# Editing an antibody against a winged helix-turn-helix regulator

A histidine, the only one in the target sequence, sits on a helix beside a glutamate, in a site made of helices and adjoining loops. The target is a winged helix-turn-helix transcriptional regulator from Sediminibacterium, possibly just one domain of it, and the binder is an antibody Fv. All structures and effects described here are a model's predictions, unverified by experiment.

Target sequence: MVTTNFNSRFIDNPLNCPVTRAMSIIGGKWKPIILNCIGDKQIRFGKLNQIIPSISNKVLSSELKEMENFGLIKRVEYTEMPPRVEYSLTTAGKTLLPILHELASWGNTNTAKKIIKEFA

Starting design: VH: EVQLVESGGGLIQPGGSLRLSCSASEFEIRYYWMTWVRQAPGKGLEWVSIIRGLGGTFYADSVKGRFSISRDDSRNTLYLQMNSLRAEDTAVYYCARVGFLFFSARGNFLIDIWGQGTMVTVSS VL: QSALTQPPSASGSPGQSVTISCTGTRSYNIEDIYVSWYQQHPGKAPKLIISEDNKRPSGVPARFSGSKSGNRASLTVSGLQTEDEADYYCSSYDNSLRRFVFGTGTKVTVL

Folding the sequences together gives this model.
Amino acid sequence: MVTTNFNSRFIDNPLNCPVTRAMSIIGGKWKPIILNCIGDKQIRFGKLNQIIPSISNKVLSSELKEMENFGLIKRVEYTEMPPRVEYSLTTAGKTLLPILHELASWGNTNTAKKIIKEFA
Amino acid sequence: EVQLVESGGGLIQPGGSLRLSCSASEFEIRYYWMTWVRQAPGKGLEWVSIIRGLGGTFYADSVKGRFSISRDDSRNTLYLQMNSLRAEDTAVYYCARVGFLFFSARGNFLIDIWGQGTMVTVSS
Amino acid sequence: QSALTQPPSASGSPGQSVTISCTGTRSYNIEDIYVSWYQQHPGKAPKLIISEDNKRPSGVPARFSGSKSGNRASLTVSGLQTEDEADYYCSSYDNSLRRFVFGTGTKVTVL
């Protein structure tokens, strides 16, 4: 079925593009890494920092807060002494995993590696 | 504990059909790539098929056109439909989850969770 | 013909070291892709013991180590113990063919 593509003639607002909306949420280097590192787990801040040694505590904290505000992760505080805080993916966060894995597959191509090599 | 449990193996005659099932616990298969790997008696591991998280399916040449990988997200179960079975399909079939490791280097896919396997014997 | 070749066997006495090679081909060069290693005891499922060429997952003893140089990956089992007697497979993911590749396998015997 072919429709007249009248709505695709120009884009007058970038946020009307679904891809642009997705990148506004998960763009940058840390959010995709953090989402994948959490995966199916409930995990403490310290363990995430151990898994991602290149991220500073300050940056990890701000990324987690922003991801929580976006509704991608949930923060659970357990009433222990001292309190234990863990992070896990929400349903929304989990739906991103297969998408990120497809992006990772493309990122592993020789084409993508060559591009990074030329501009790194 | 994250687990995969295969079932549906057994003895079948050449030309027959069999459907393997793989139940996942403690994670939802809909968010991961899943794969089947087989091992003929006394032989090495052989990749069979993969289903990606967004639904793309791929097969080893030796099974293409005869085997079909699928999943039922509501039952959290992976399937391998095996048709036109041959003696060379005799093997233990492992269900497995594909992991992606994103630490400090190039991305890589590997198998992070294996099931215990189910035996398929194709013999008259 | 597997694209990853391993020696069919290796052996050592308890406390010694065993090194297993995994070599790619010219057409399937592993220098720039990660290699994983799996241990399989008789009648059991494989278990991931090395990821990303040289990383140990939680719970894997420190006596297991991996390395890679050029088109050749290696698994070393130091301080060999009787429970290390198993089959060992290297593996990588072929992104262009969208499939896993397994090495030919190595049976390690503890003498």
């Amino acid at each position: 079925m072919v429709t007249t593509n009248f709505n695709s003639r120009f884009i007058d607002n970038p946020l009307n593009c679904p891809v642009t909306r997705a990148m506004s949420i998960i763009g940058g280097k840390w959010k995709p890494i953090i989402l994948n590192c959490i995966g199916d787990k409930q995990i403490r801040f310290g363990k995430l920092n151990q898994i991602i040694p290149s991220i500073s505590n300050k940056v990890l904290s701000s990324e987690l807060k922003e991801m929580e505000n976006f509704g991608l992760i949930k923060r659970v505080e357990y009433t222990e002494m001292p309190p234990r805080v863990e992070y896990s993916l929400t349903t929304a966060g989990k739906t991103l995993l297969p998408i990120l894995h497809e992006l990772a597959s493309w990122g592993n191509t020789n084409t993508a590696k060559k591009i990074i090599k030329e501009f790194a | 504990e994250v687990q995969l449990v295969e079932s549906g193996g057994g003895l079948i005659q050449p030309g027959g059909s069999l459907r393997l099932s793989c139940s996942a616990s403690e994670f939802e298969i809909r968010y991961y790539w899943m794969t089947w790997v087989r091992q003929a008696p006394g032989k090495g591991l052989e990749w069979v098929s993969i289903i990606r998280g967004l639904g793309g399916t791929f097969y080893a040449d030796s099974v293409k056109g005869r085997f079909s990988i699928s999943r039922d997200d509501s039952r959290n179960t992976l399937y391998l439909q095996m048709n036109s079975l041959r003696a060379e399909d005799t093997a233990v079939y492992y269900c497995a989850r594909v992991g992606f490791l994103f630490f400090s280097a190039r991305g890589n896919f590997l198998i992070d969770i294996w099931g215990q396997g189910t035996m398929v014997t194709v013999s008259s | 013909q597997s694209a990853l070749t391993q020696p069919p066997s290796a052996s050592g006495s308890p406390g010694q070291s065993v090194t297993i090679s995994c070599t790619g081909t010219r057409s399937y060069n592993i220098e720039d892709i990660y290699v994983s290693w799996y241990q399989q005891h008789p009648g059991k499922a494989p278990k991931l013991i090395i990821s990303e060429d040289n990383k140990r997952p939680s719970g894997v003893p420190a006596r297991f180590s991996g390395s890679k140089s050029g088109n050749r990956a290696s698994l070393t089992v130091s301080g060999l113990q009787t429970e290390d007697e198993a089959d060992y497979y290297c593996s990588s993911y072929d992104n262009s063919l969208r499939r896993f590749v397994f090495g030919t396998g190595t049976k390690v015997t503890v003498l």

Numbering runs sequentially along each chain. Antibody residues carry HC (heavy chain) or LC (light chain), and all others belong to the target. The working design is the best so far, and each mutant is made from it.

## 1. HC 31 and HC 52

Problem: Is any binding penalty predicted from histidine in place of HC Tyr31 plus tyrosine in place of HC Arg52?

Solution: Yes, a large one. HC Tyr31, in CDR-H1, rests against Lys94, Thr95 and Pro98, while HC Arg52, in CDR-H2, forms a salt bridge with Glu102. Tyrosine has no charge to offer that glutamate. The mutant cannot be placed reliably on the target, and either edit could be responsible.

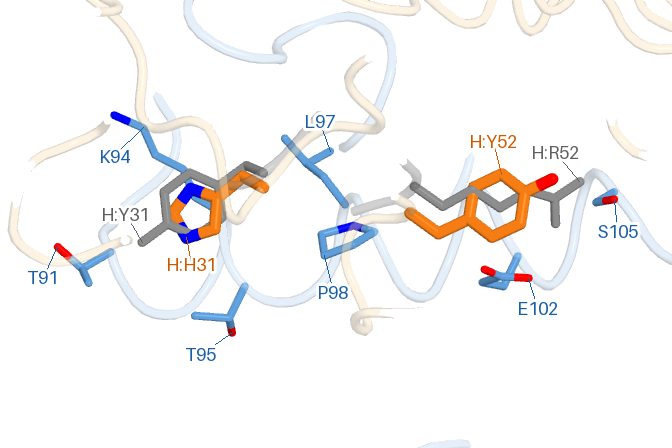
Histidine for HC Tyr31 and tyrosine for HC Arg52 near Lys94, Pro98 and Glu102, with old side chains gray, new ones orange and target residues blue. In every panel, a dashed line is a polar contact in that particular model; the text counts only contacts that most of the models share.

## 2. HC 52 and LC 95

Problem: Is tyrosine in place of HC Arg52, with serine in place of LC Asn95, likely to strengthen binding?

Solution: No, it probably weakens it greatly. Besides the arginine, this removes a CDR-L3 amide that hydrogen-bonds to Ser105, including its backbone, and serine has a shorter reach. Again no dependable pose emerges, and suspicion falls on the shared edit.

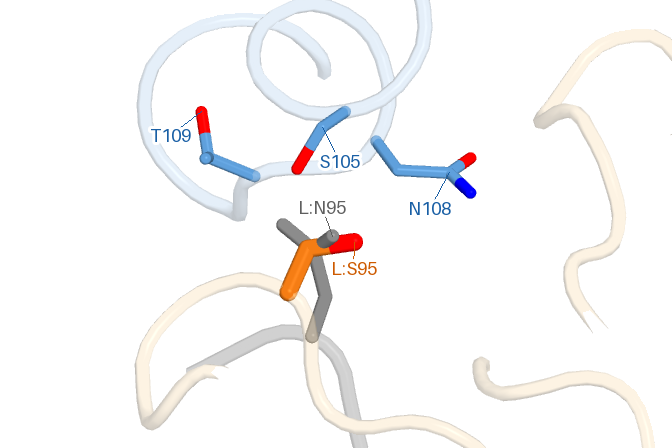
Serine for LC Asn95, with Ser105, Asn108 and Thr109.

## 3. HC 27

Problem: How does a mutant with tryptophan in place of HC Phe27 compare with the working design in predicted affinity?

Solution: It outperforms it and becomes the working design. Both CDR-H1 rings lie against Asp40, and the broader indole may cover that loop residue better. The gain comes even though HC Glu28 loses its salt bridge to Lys94.

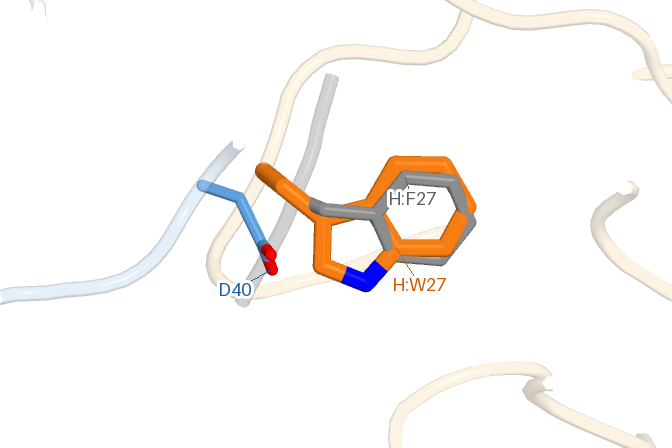
Tryptophan for HC Phe27, beside Asp40.

## 4. HC 52 and HC 109

Problem: What is the predicted binding consequence of isoleucine in place of HC Arg52 plus methionine in place of HC Phe109?

Solution: Decline, and a steep one. The arginine bonds to Glu102 and Ser105, while the CDR-H3 phenylalanine leans on His101 and Ser105. The mutant's pose is uncertain. Every mutant lacking HC Arg52 has fared this way, suggesting that its charge anchors the interface, although it is never replaced alone.

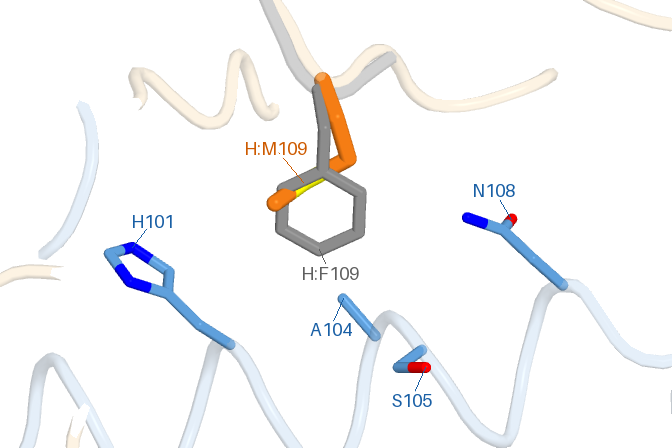
Methionine for HC Phe109, overlaid on the earlier pose near His101, Ala104 and Ser105.

## 5. HC 30 and HC 108

Problem: Is glutamine in place of HC Arg30, with aspartate in place of HC Asn108, expected to be neutral for binding?

Solution: No, it is predicted to be beneficial, and both edits are kept. Neither old residue has a lasting contact, nor does the glutamine, and HC Asp108 only grazes the target's Asn108. HC Glu28 regains Lys94, while HC Trp33 leaves Glu102. These contacts do not clearly explain the gain.

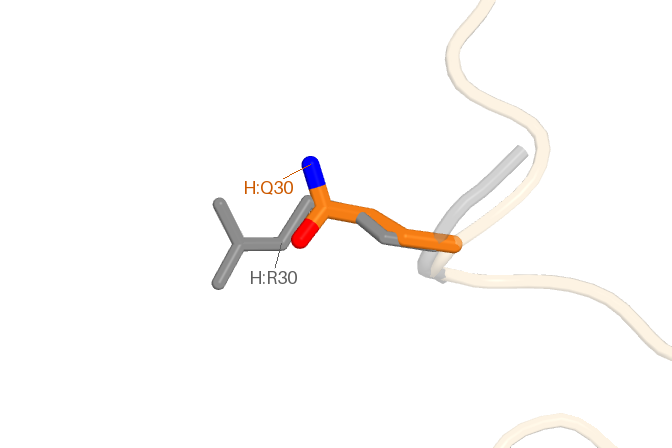
Glutamine for HC Arg30, with no target residue close enough to draw.

## 6. HC 53 and LC 32

Problem: Should we expect a binding penalty from glutamate in place of HC Gly53 plus glycine in place of LC Asp32?

Solution: Yes, a heavy predicted penalty. HC Gly53 brushes Pro98, whereas the glutamate finds no stable partner. The LC 32 backbone keeps its bond to Lys113. HC Trp33 and HC Gly55 gain hydrogen bonds to Glu102, but packing is lost at Leu97, His101 and Glu102. A larger, acidic residue may unsettle CDR-H2, though the light-chain edit could contribute.

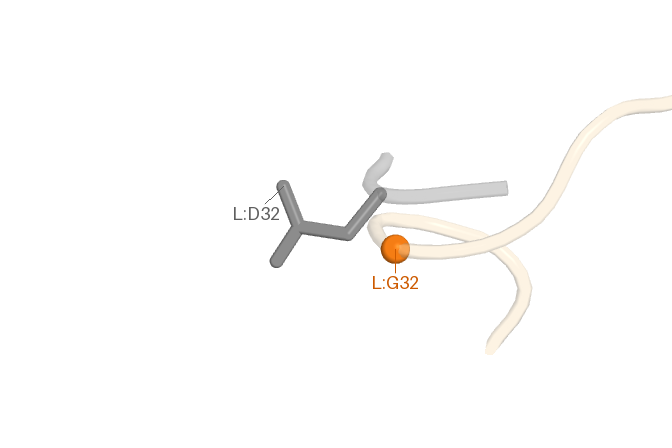
Glycine for LC Asp32, with no target residue within drawing range.

## 7. HC 106

Problem: Is histidine in place of HC Arg106 likely to strengthen binding?

Solution: No, it is probably neutral, and the arginine stays. Either side chain merely skims the target's Asn108, so this CDR-H3 position seems to have little at stake.

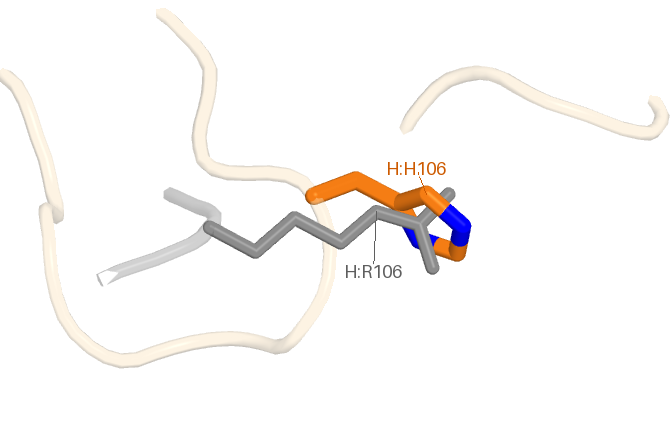
Histidine for HC Arg106, with no target residue near enough to show.

## 8. HC 33 and HC 105

Problem: With arginine in place of HC Trp33 and glycine in place of HC Ala105, how does predicted affinity compare with the working design's?

Solution: The mutant comes out ahead, and both edits carry forward. The CDR-H1 tryptophan simply packs against His101. Arginine, with its long stem and charged tip, keeps that packing, hydrogen-bonds to the His101 backbone and Ser105, and forms a salt bridge with Glu102.

HC Tyr31 gains contact with Pro98, while HC Phe103 leaves Ile51, and HC Phe109 and LC Asn95 loosen their hold on Ser105. Neither residue at HC 105 has a steady contact, so arginine is the likelier contributor, without being tested alone.

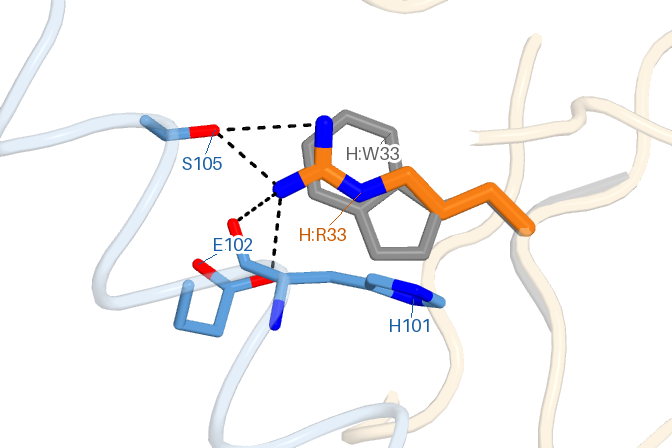
Arginine for HC Trp33, with His101, Glu102 and Ser105.

## 9. HC 33 and LC 32

Problem: What verdict describes the predicted effect on binding of glycine in place of HC Arg33 plus alanine in place of LC Asp32?

Solution: Decline. Glycine gives up all the arginine's contacts, whereas LC 32 only grazes Lys113 before and after. New bonds, including HC Arg52 to Ser105 and LC Arg98 to Glu102, apparently cannot compensate. The missing arginine is the more plausible cause.

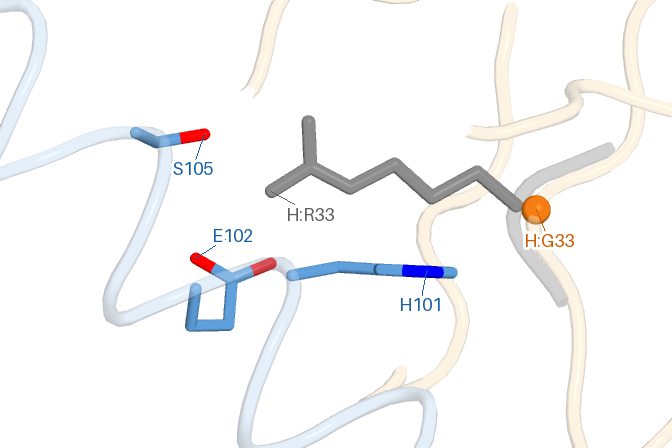
Glycine for HC Arg33, with His101, Glu102 and Ser105.

## 10. HC 27 and HC 33

Problem: Is phenylalanine in place of HC Trp27, with tryptophan in place of HC Arg33, neutral for predicted binding?

Solution: No, it is detrimental. Both positions revert to their starting residues. Phenylalanine now scarcely reaches Asp40, and tryptophan packs against His101 without the arginine's polar bonds. HC Phe109 and LC Asn95 recover contacts with Ser105, but either reversion may outweigh that.

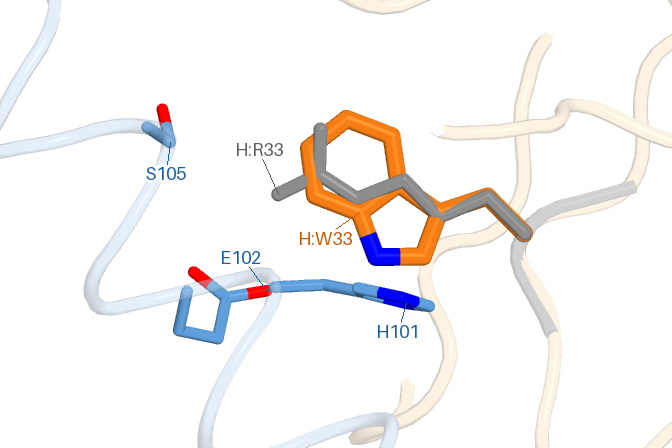
Tryptophan for HC Arg33, with His101, Glu102 and Ser105.

## 11. HC 106

Problem: Is any binding penalty predicted from leucine in place of HC Arg106?

Solution: None, and no bonus either, so the working design stands. Neither residue holds a contact. Charged, aromatic and aliphatic side chains all fare alike here, as expected at the margin of an interface.

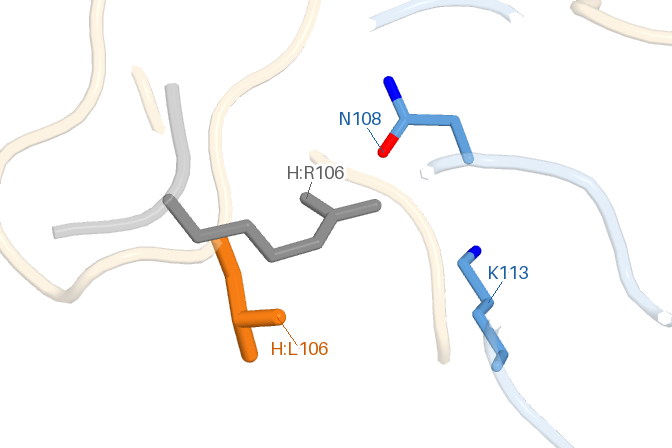
Leucine for HC Arg106, with the target's Asn108 and Lys113.

## 12. HC 54

Problem: Is isoleucine in place of HC Leu54 likely to strengthen binding?

Solution: No, it probably weakens it. This CDR-H2 leucine lies across Pro98, Ile99 and Glu102. Isoleucine misses Ile99, and HC Arg33 stops packing against His101, although LC Asn95 gains a bond to Ser105. The side chains are isomers, so branching closer to the backbone probably spoils the hydrophobic fit.

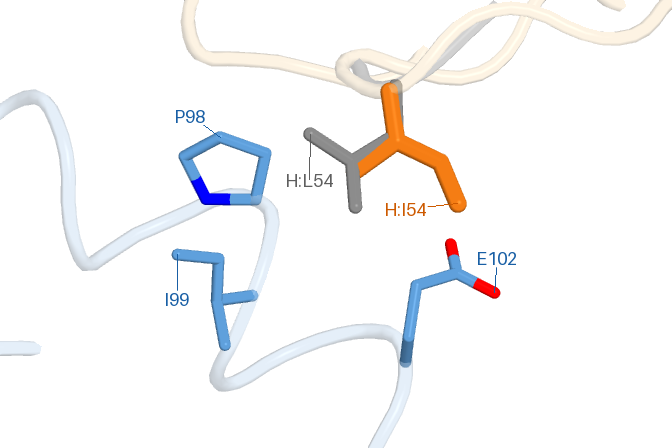
Isoleucine for HC Leu54, with Pro98, Ile99 and Glu102.

## 13. HC 102 and LC 95

Problem: How does leucine in place of HC Phe102, with serine in place of LC Asn95, compare with the working design in predicted affinity?

Solution: It falls short. In CDR-H3, leucine keeps the phenylalanine's contact with Ile33 but trades Cys37 for Asn36. Serine loses the asparagine's bond to the Ser105 backbone and its packing there, and only brushes Asn108. Its shorter reach may be costly, but the edits cannot be separated.

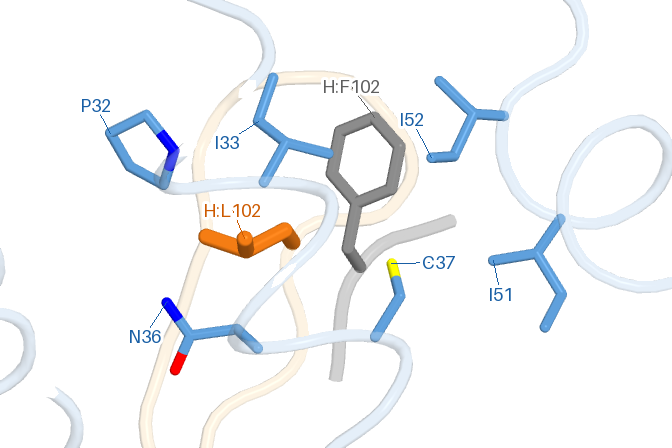
Leucine for HC Phe102, near Ile33, Asn36 and Cys37.

## 14. HC 102

Problem: What is the predicted binding consequence of valine in place of HC Phe102?

Solution: Improvement, making this the working design. Phenylalanine sits against Ile33 and Cys37, whereas valine hydrogen-bonds through its own backbone to Lys41. HC Leu101 takes over Ile33 and reaches Asn36, and HC Gly105 bonds backbone to backbone with Ile51. The small, branched residue seems to let CDR-H3 settle differently.

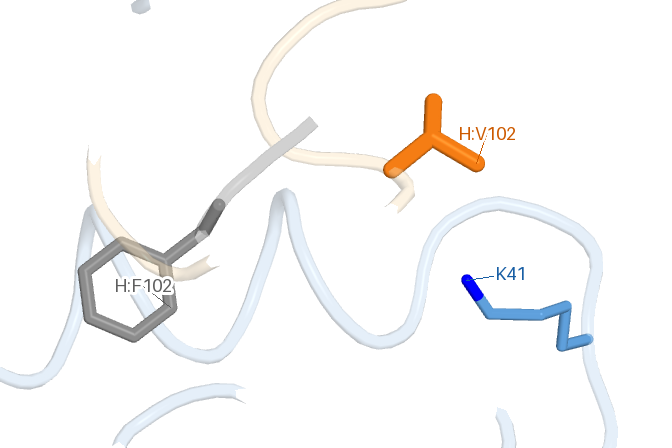
Valine for HC Phe102 near Lys41, with the old binder overlaid on the new pose.

## 15. HC 31 and HC 102

Problem: Is methionine in place of HC Tyr31, with glutamate in place of HC Val102, neutral for predicted binding?

Solution: No, it is harmful. Methionine keeps Lys94 but exchanges Thr95 and Pro98 for Asp40 and Leu97. Glutamate replaces the backbone bond to Lys41 with a salt bridge. HC Tyr32 engages Asp40 more but leaves Leu97, HC Arg33 loses its His101 packing, and HC Leu101 leaves Ile33. The lost packing may outweigh the new charge pair, with either edit responsible.

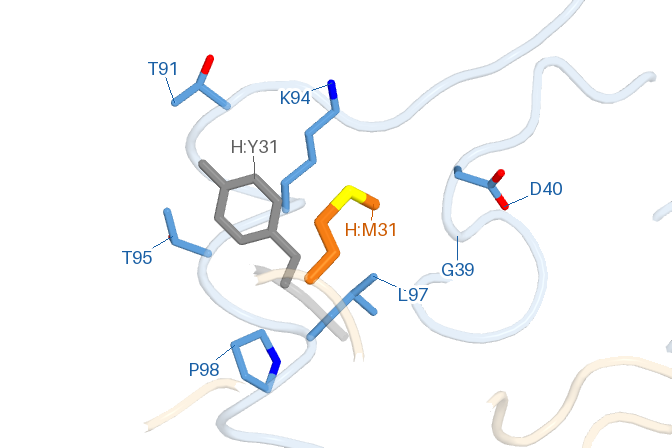
Methionine for HC Tyr31, near Asp40, Lys94, Thr95, Leu97 and Pro98.

## 16. HC 32

Problem: Is any binding penalty predicted from asparagine in place of HC Tyr32?

Solution: Yes, a severe one. This CDR-H1 tyrosine hydrogen-bonds to the Asp40 backbone and packs against Leu97, linking loop and helix. Asparagine, presumably too short, does neither. HC Tyr31 also loses Pro98, and the CDR-H3 backbone bonds to Lys41 and Ile51 vanish, suggesting that the tyrosine steadies the whole pose.

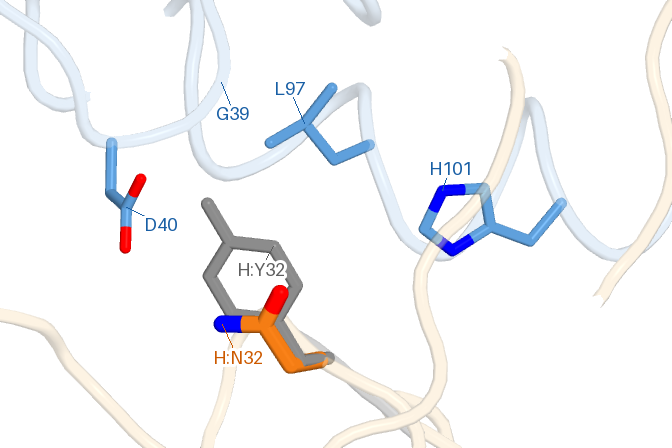
Asparagine for HC Tyr32, with Gly39, Asp40, Leu97 and His101.

## What this target wants

The best design is mutant 14, predicted to bind far better than the start, with a confidently modelled interface. It carries HC Trp27, HC Gln30, HC Arg33, HC Val102, HC Gly105 and HC Asp108.

Final design: VH: EVQLVESGGGLIQPGGSLRLSCSASEWEIQYYRMTWVRQAPGKGLEWVSIIRGLGGTFYADSVKGRFSISRDDSRNTLYLQMNSLRAEDTAVYYCARVGFLVFSGRGDFLIDIWGQGTMVTVSS VL: QSALTQPPSASGSPGQSVTISCTGTRSYNIEDIYVSWYQQHPGKAPKLIISEDNKRPSGVPARFSGSKSGNRASLTVSGLQTEDEADYYCSSYDNSLRRFVFGTGTKVTVL

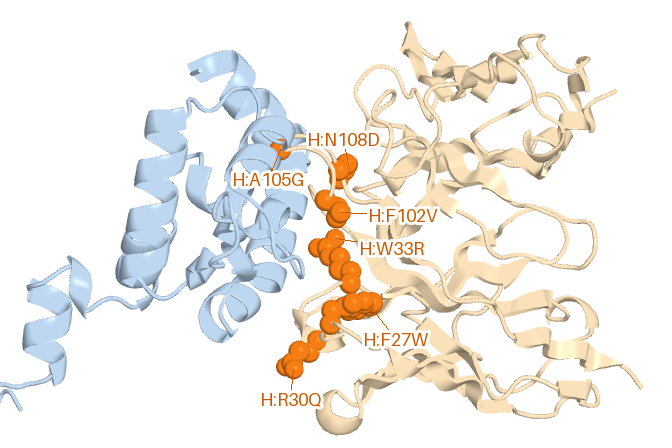
The final complex, target pale blue and binder pale orange, with side chains that differ from the start as orange spheres.

The predictions favor long, positive side chains facing Glu102, supplied by HC Arg33 and HC Arg52. They favor aromatics in CDR-H1: tryptophan at HC 27 against Asp40, tyrosine at HC 32 spanning Asp40 and Leu97, and probably tyrosine at HC 31 over Pro98. Leucine suits HC 54, against Pro98 and Ile99, and valine suits HC 102.

Less directly tested support comes from HC Phe100 and HC Phe109 on His101 and Ala104, salt bridges from HC Arg97 to Asp40 and HC Glu28 to Lys94, and hydrogen bonds from LC Asn95 to Ser105 and HC Asp108 to Asn108. HC 106 tolerates variety.

The predictions argue against shortening HC Tyr32 or using isoleucine at HC 54. On evidence from paired edits, they also discourage removing either arginine facing Glu102, putting glutamate at HC 53, or giving up packing for a new salt bridge.